# Fitting a minibinder to a polar surface on a PIN domain-containing protein

A largely polar protein surface poses a difficult chemical problem. Its charges and amides are already well served by water, so a binder has to replace the hydrogen bonds it displaces while finding enough nonpolar surface to bury. The site on this PIN domain-containing protein was of that kind, with helices and loops presenting histidines, amides and charged groups among a few hydrophobic side chains.

Target sequence: MILHHLVLDAPTLVALSGNRQVSALIHRANFETETRLWVPALSVLEAERELLGITEHVGQLDVMHTVDLDYPAVLAVAQLSRDGVPPGIGAAIHAARHLPEWGADALIATVAPKAYEERGLPVLDLNR

Starting minibinder, 93 residues: SRYEEAERILLRLLAEHARELGYDAFQIRFMAIGANVLGAQVNIEELEAAGASAEEIEQAFRNDARIAIRGFENFARRNPEHVERRRREYDAQ

Modelled complex:
């Protein structure tokens, strides 16, 4: 049976309480062991800057697995930021490319799929 | 709206169950932070259209309340200094 690794970005974390598709994904992850939800720590922090309380909200969701901000991620996010990519999205790009448990690109589950156009990353559009 | 209705139902059942377990007002308020998305997931309109009874709908909310309580317990275990700081802030009001 195949594990599904989904990376959530900052715009999607901001949408947690207001988007039925995001809520359904989180609820599904509580009852299905084949789906893993990953949240980059920097994406959580950037979401908190837009909506106070996200860190405590996300922190109480057992299905959320945090991706720590190590120095390679800092360098990657910094370069993406110089190219105009917000840190909360850049952290998701880096995580999706480098999750060690998967060995290959993870799927980015997002309410902002346009942010990933032309980057060659698999995206699950949560607006449908 | 039905989302607001679902949130109210979840928060009521959460508070009732948490009180039975001995949690205090601060802890219940903190749990509510994590419970919001779970309430929005219970789609009352879809359950009613599928023929779900009021009891079946309430059971869905009770399951979500249990999940929210567990989420708080895990968070508090992993972040005791943070929760204690928030308790001091709560008590100072």
């Amino acid at each position: 049976m195949i594990l599904h690794h989904l990376v959530l970005d900052a715009p999607t974390l901001v949408a947690l309480s207001g988007n039925r598709q995001v809520s359904a994904l989180i609820h599904r992850a509580n009852f299905e062991t084949e789906t893993r939800l990953w949240v980059p720590a920097l994406s959580v922090l950037e979401a908190e800057r837009e909506l106070l309380g996200i860190t405590e909200h996300v922190g109480q969701l057992d299905v959320m697995h945090t991706v720590d901000l190590d120095y390679p991620a800092v360098l990657a996010v910094a370069q993406l930021s110089r190219d105009g990519v917000p840190p909360g999205i850049g952290a998701a790009i880096h995580a999706a490319r480098h999750l060690p448990e998967w060995g290959a690109d993870a799927l980015i589950a997002t309410v902002a799929p346009k942010a990933y156009e032309e980057r060659g990353l698999p995206v699950l559009d949560l607006n449908r | 709206s039905r989302y607001e209705e679902a949130e109210r139902i979840l928060l009521r059942l959460l508070a009732e169950h948490a009180r039975e377990l001995g949690y205090d007002a601060f802890q219940i308020r903190f749990m509510a932070i994590g419970a919001n998305v779970l309430g929005a997931q219970v789609n009352i309109e879809e359950l009613e259209a599928a023929g779900a009874s009021a009891e079946e709908i309430e059971q869905a909310f009770r399951n979500d309340a249990r999940i929210a309580i567990r989420g708080f317990e895990n968070f508090a275990r992993r972040n005791p200094e943070h929760v204690e700081r928030r308790r001091r802030e709560y008590d100072a009001q």

All structures and binding effects described here came from computation, and none is an experimental finding. Each mutant was compared with the parent sequence, meaning the best design up to that point.

## The target's E56–Q60 patch and H27–F31 edge

The first mutant combined F30N and N36Q and was predicted to bind far more weakly. The binder's F30 had rested against the target's E56 and Q60. Asparagine kept the backbone hydrogen bond to Q60 but gave up that packing, while position 36 only grazed the target's H57 with either amide. Losing a broad aromatic face was a plausible cause, although the two mutations were not separated.

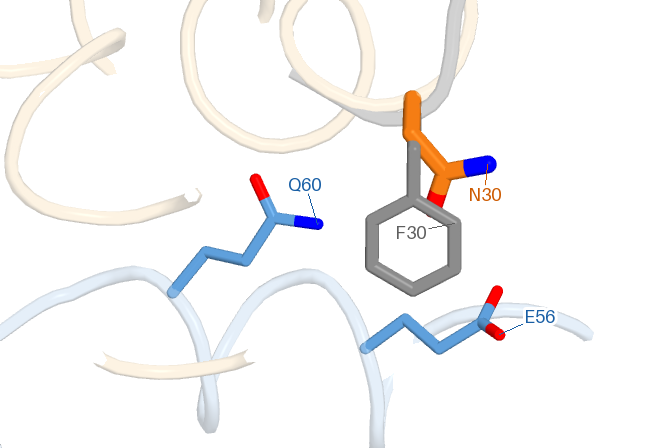
The F30N mutation beside target E56 and Q60, with the old side chain in gray, the new one in orange and target residues in blue. Only one of the repeated predictions is pictured each time, with dashes for its possible hydrogen bonds; the text counts only contacts that most of the models share.

The A25P and N43H variant gained predicted affinity. In the binder's third helix, N43 had scarcely reached the target's R20, whereas histidine lay against the target's H27 and F31, where an imidazole could meet other flat rings. Position 25 had no lasting target contact as either residue. The pose also shifted: binder I33 traded its E56 packing and H57 backbone hydrogen bond for packing on target Q60 and L61. Neither mutation could be credited alone, and both entered the parent sequence.

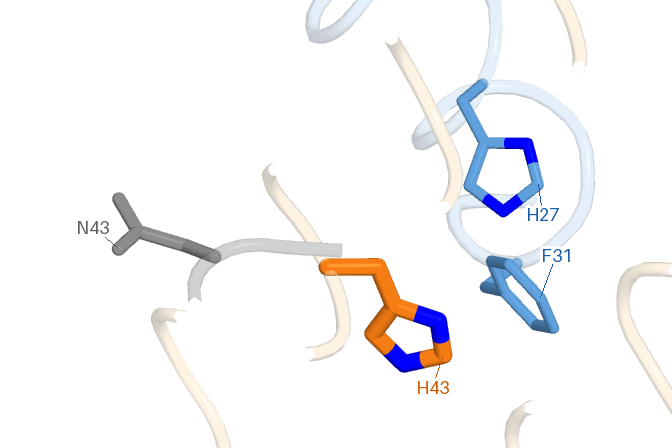
N43H with target H27 and F31, the old binder laid onto the new pose.

The D91E form performed on a par with the parent sequence in the model. Neither acid, in the binder's fifth helix, held a contact with the target, and the charge was conserved. A hydrogen bond from binder R78 to the backbone of target G59 disappeared without evident cost. D91 was retained.

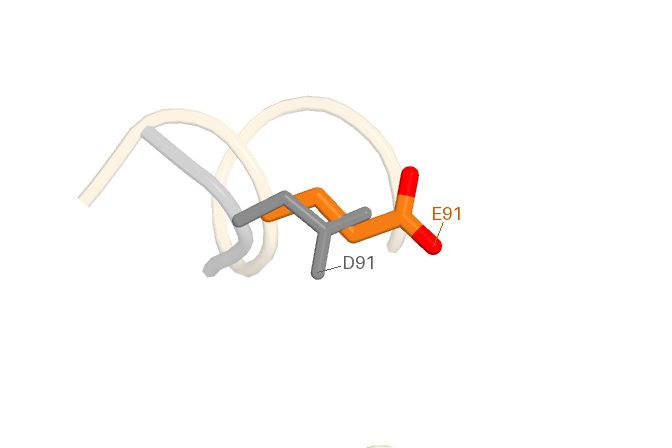
D91E, with no target residue close enough to be drawn.

The prediction marked F75I as probably a much worse binder. From the fourth helix, F75 had covered the target's E56, G59 and Q60, and with isoleucine no reliable pose emerged. Glycine has no side chain, so it leaves backbone exposed for a flat ring to lie on. A shorter, branched side chain presumably could not cover the same surface.

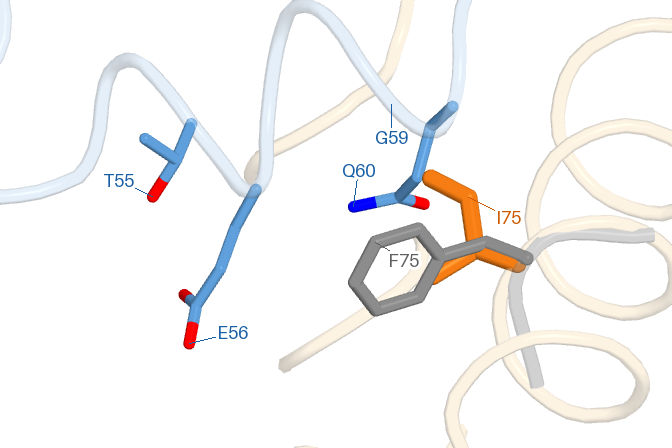
F75I near target T55, E56, G59 and Q60, the variant laid onto the earlier design's pose.

Together, M31F and E46H appeared neutral for predicted binding. Binder position 31 only brushed the target's Q60 with either side chain, so the added ring found little to bury. Histidine at 46 gave up a salt bridge to the target's R28, while binder N36 gained a hydrogen bond to the backbone of target S23. The salt bridge may have been worth little, or its loss may have been offset. Neither mutation was kept.

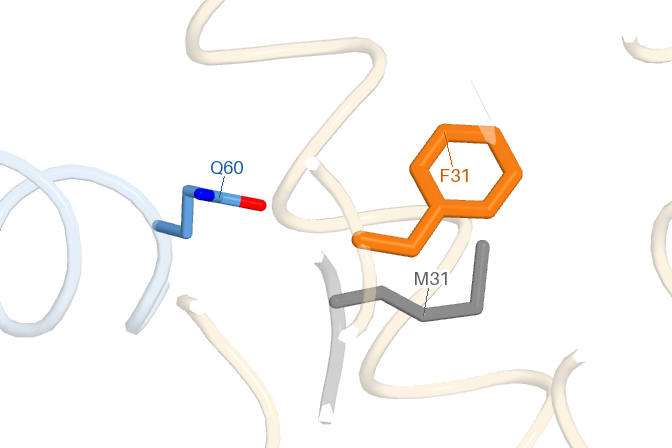
M31F beside target Q60.

## The target's R20, H27 and neighboring residues

The variant carrying Y3S and E45I lost much of its predicted affinity. Both binder residues had engaged the target's R20, Y3 by packing and E45 through a salt bridge, and the mutant could not be placed with confidence. Arginine suits both an aromatic neighbor and a carboxylate, and this pair of mutations removed both at once. Their separate shares remained unknown.

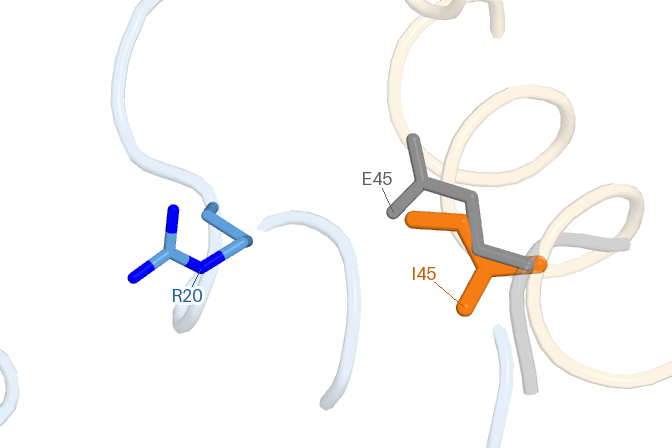
E45I beside target R20.

With H43N and F72Y, the binder performed worse than the parent sequence in the model. The restored asparagine lost the histidine's packing on target H27 and F31, and the pose shifted. In the fourth helix, tyrosine at 72 met the target's Q60 as lightly as phenylalanine had. The result was consistent with a useful ring at 43, though the added hydroxyl at 72 might also have contributed.

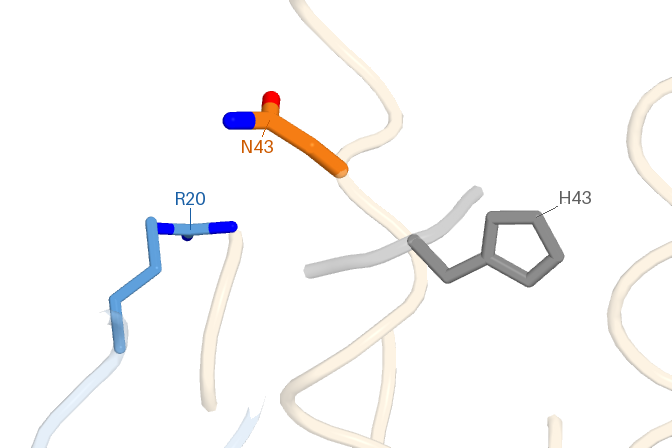
H43N with target R20, the old binder laid onto the new pose.

The mutant with G34I and R70H was computed to be probably a worse binder. G34, in the binder's second helix, had lain lightly against target L16, S17 and S23, whereas isoleucine packed on H57, Q60 and L61. Meanwhile binder I33 and A35 lost target L61, and binder L38 lost target N19. Position 70 stayed at the fringe of the target's D62. The new bulk may have displaced its neighbors, but the mutations were not tested apart.

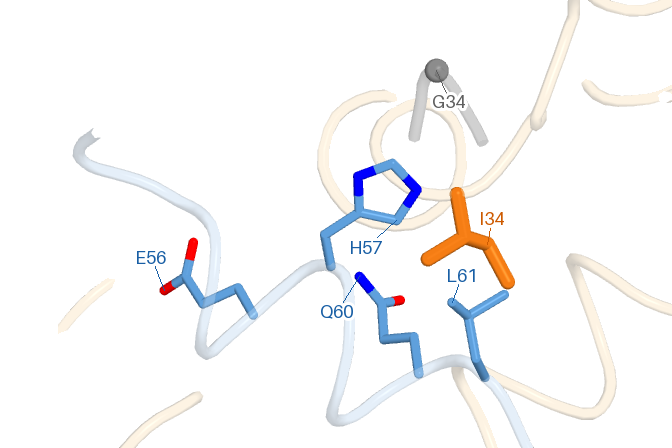
G34I among target E56, H57, Q60 and L61, the old binder laid onto the new pose.

The pairing of L38F and D64E appeared to leave modelled binding unchanged. Binder L38 had packed on the target's G18, N19, R20 and S23, and phenylalanine extended that coverage to S17. Glutamate at 64, one methylene longer than aspartate, lost both the hydrogen bond and the packing with target H27. A gain and a loss may have cancelled, or both may have been small. The parent sequence stood.

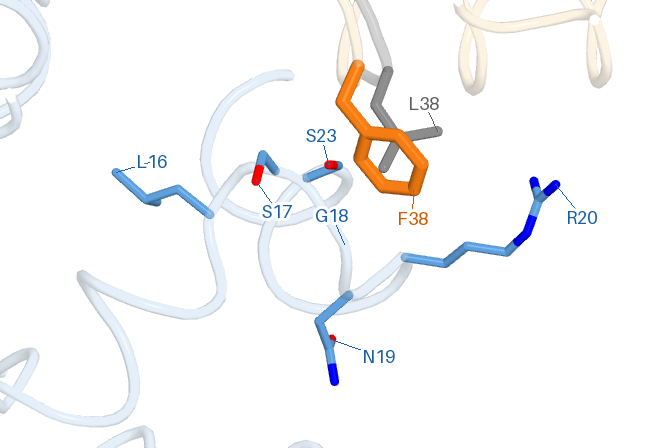
L38F against target L16, S17, G18, N19, R20 and S23.

## The binder's fourth helix and the target's G59–D62 stretch

The M31N and F75T variant suffered a large loss of predicted affinity. Threonine barely reached the target's G59 and Q60, which F75 had covered, and asparagine at 31 lost an already faint contact with Q60. Binder F30 also came away from target E56. Given the earlier result with isoleucine, the missing ring at 75 was the likelier cause.

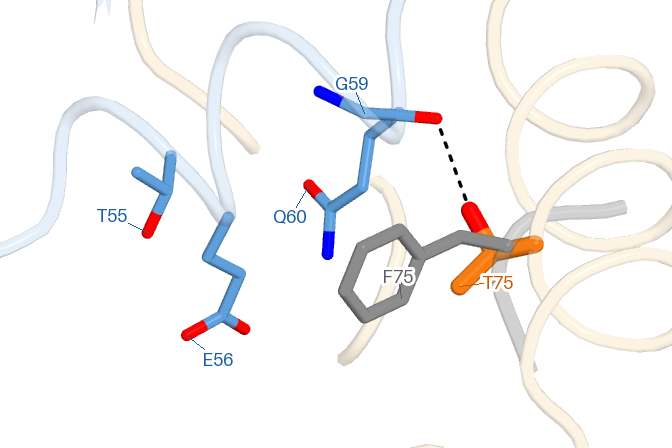
F75T near target T55, E56, G59 and Q60.

The F72L form fell below the parent sequence in the prediction. Both side chains made only glancing contact with the target's Q60, so direct packing did not explain the loss. The pose shifted, with binder I33 and A35 leaving target L61 and binder V42 settling on target S23 and H27. Position 72 may therefore have acted indirectly, through the seating of the binder.

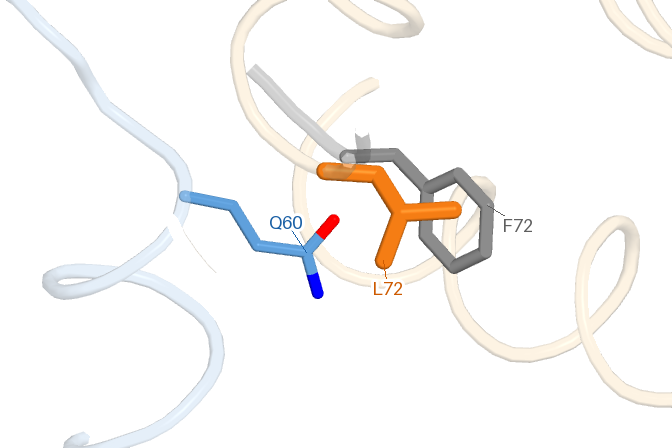
F72L beside target Q60.

F75M was judged by the model to be probably a far weaker binder. The packing of F75 on target E56, G59 and Q60 gave way to a complex with no dependable pose. Methionine is long and hydrophobic, but also flexible and without a flat face. Taken with isoleucine and threonine, it suggested that this patch required the shape of a ring as well as nonpolar character.

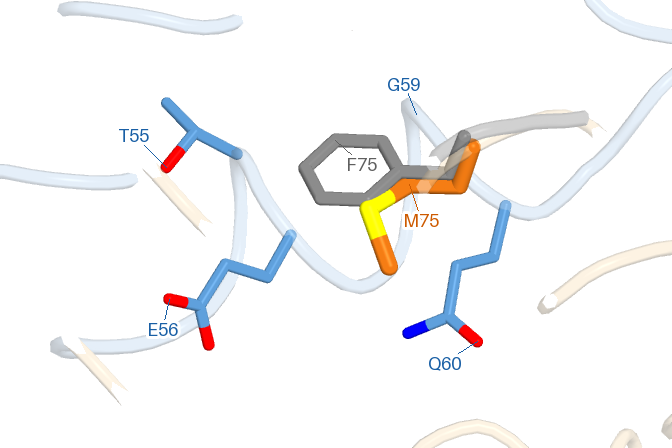
F75M near target T55, E56, G59 and Q60, the variant laid onto the earlier design's pose.

R70Q appeared neutral in the prediction. The binder's arginine had only skimmed the target's D62, and glutamine did the same. Nearby opposite charges need not form a useful salt bridge, and this positive charge seemed dispensable. The mutation was not carried forward.

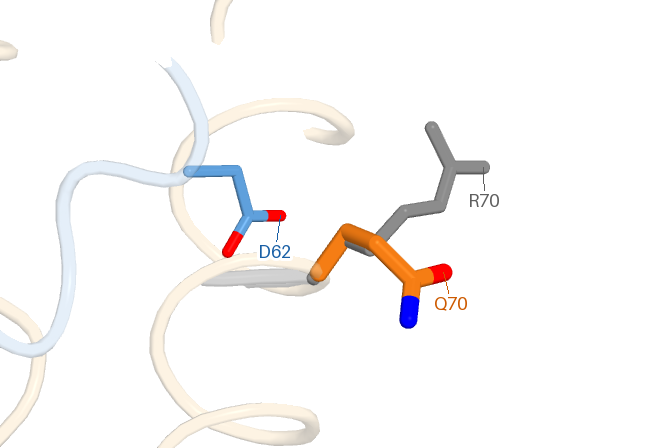
R70Q beside target D62.

The F72V variant kept its predicted affinity. Valine packed on the target's Q60, which phenylalanine had barely met, and binder G34 gained a backbone hydrogen bond to that residue, while binder F30 and I33 lost their packing on it. Contacts thus seemed to be redistributed without net benefit. Since valine was tolerated and leucine was not, size alone could not explain this position. F72 stayed.

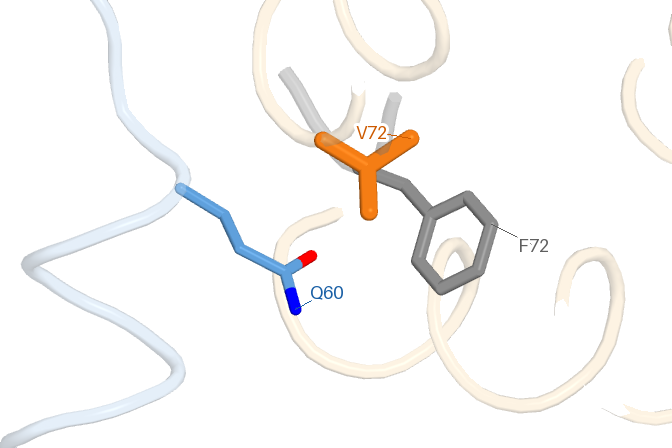
F72V beside target Q60.

## The binder's second helix, adjoining loop and N30-facing surface

Against the target, the R29A form was predicted to outperform the parent sequence. Neither residue at this second-helix position made a steady target contact. Elsewhere, binder I33 regained its packing on target E56 and its backbone hydrogen bond to H57, and binder N36 bonded to the backbone of target S23. The same contacts had appeared with M31F and E46H without benefit, so they did not fully explain the gain. Alanine may have steadied the helix or removed an unhelpful charge. R29A joined the parent sequence.

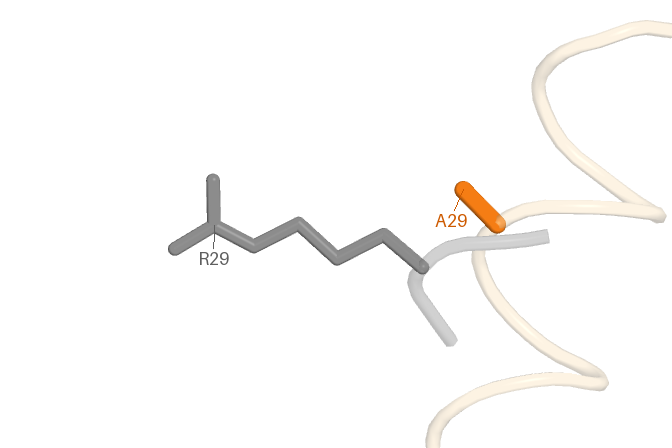
R29A, with no target residue close enough to be drawn.

I67L was modelled as probably a neutral change. In the binder's fourth helix, I67 had packed on the target's N30 and F31, and leucine kept only N30. This edge of the site apparently tolerated a differently branched side chain of the same size. Isoleucine was retained.

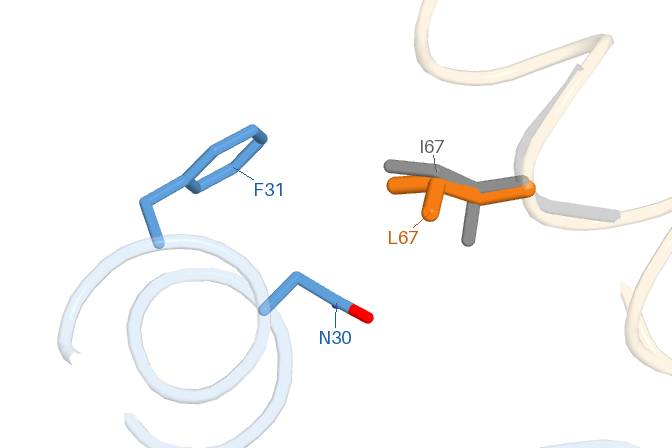
I67L beside target N30 and F31.

N36L appeared to compromise predicted binding severely. The binder's loop residue N36 had been hydrogen bonded to the backbone of target S23, and the leucine mutant yielded no trustworthy pose. Leucine is close to asparagine in size, but its side chain cannot form hydrogen bonds. It may have left a backbone group without a partner or disturbed the shape of the loop.

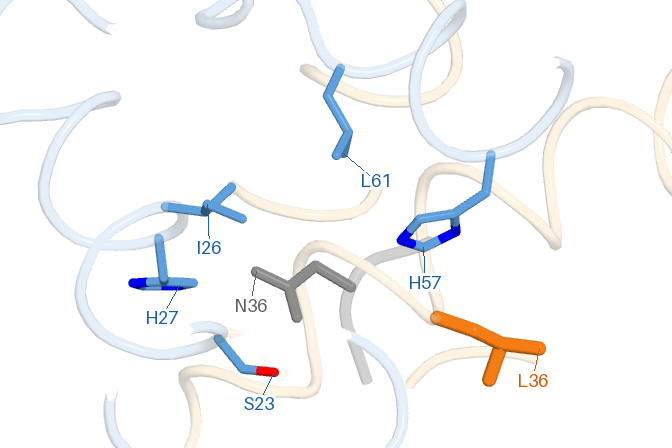
N36L near target S23, I26, H27, H57 and L61, the variant laid onto the earlier design's pose.

## What the target asked of a binder

The best design carried A25P, R29A and N43H. It was predicted to bind far better than the starting design, with a confidently modelled interface.

Final sequence: SRYEEAERILLRLLAEHARELGYDPFQIAFMAIGANVLGAQVHIEELEAAGASAEEIEQAFRNDARIAIRGFENFARRNPEHVERRRREYDAQ

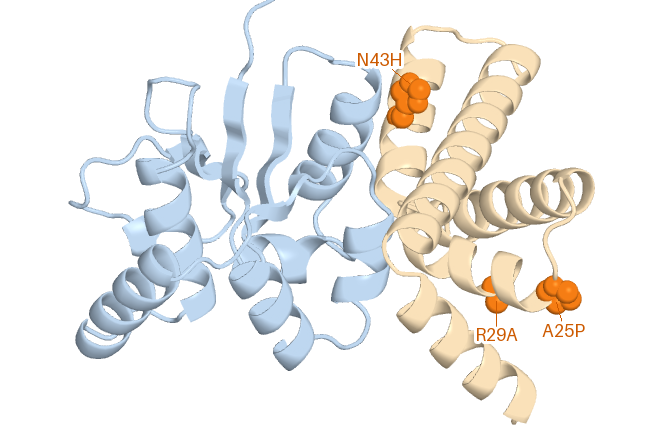
The final complex, with the target in pale blue, the binder in pale orange and the side chains that differ from the start as orange spheres.

The predictions most clearly favored an aromatic ring at binder position 75, over target G59 and Q60, and a small polar amide at 36, bonded to the backbone of target S23. Evidence from paired mutations also favored phenylalanine at 30 against target E56 and Q60, histidine at 43 against target H27, and a carboxylate at 45 for target R20. Away from the contact surface, they favored alanine over arginine at 29.

Hydrophobic side chains at binder positions 33, 38, 42 and 67 supplied further modelled packing. Binder D64 hydrogen bonded to target H27, binder N74 to target D62, and binder H82 and R86 partnered target E56, although these polar pairings were never tested singly.

The predictions argued against nonaromatic replacements at 75, leucine at 36 or 72, and stripping the target's R20 of both its partners. More tentatively, they discouraged bulk at 34. Overall, they favored flat rings laid across this polar surface, with hydrogen bonds and complementary charges placed around them.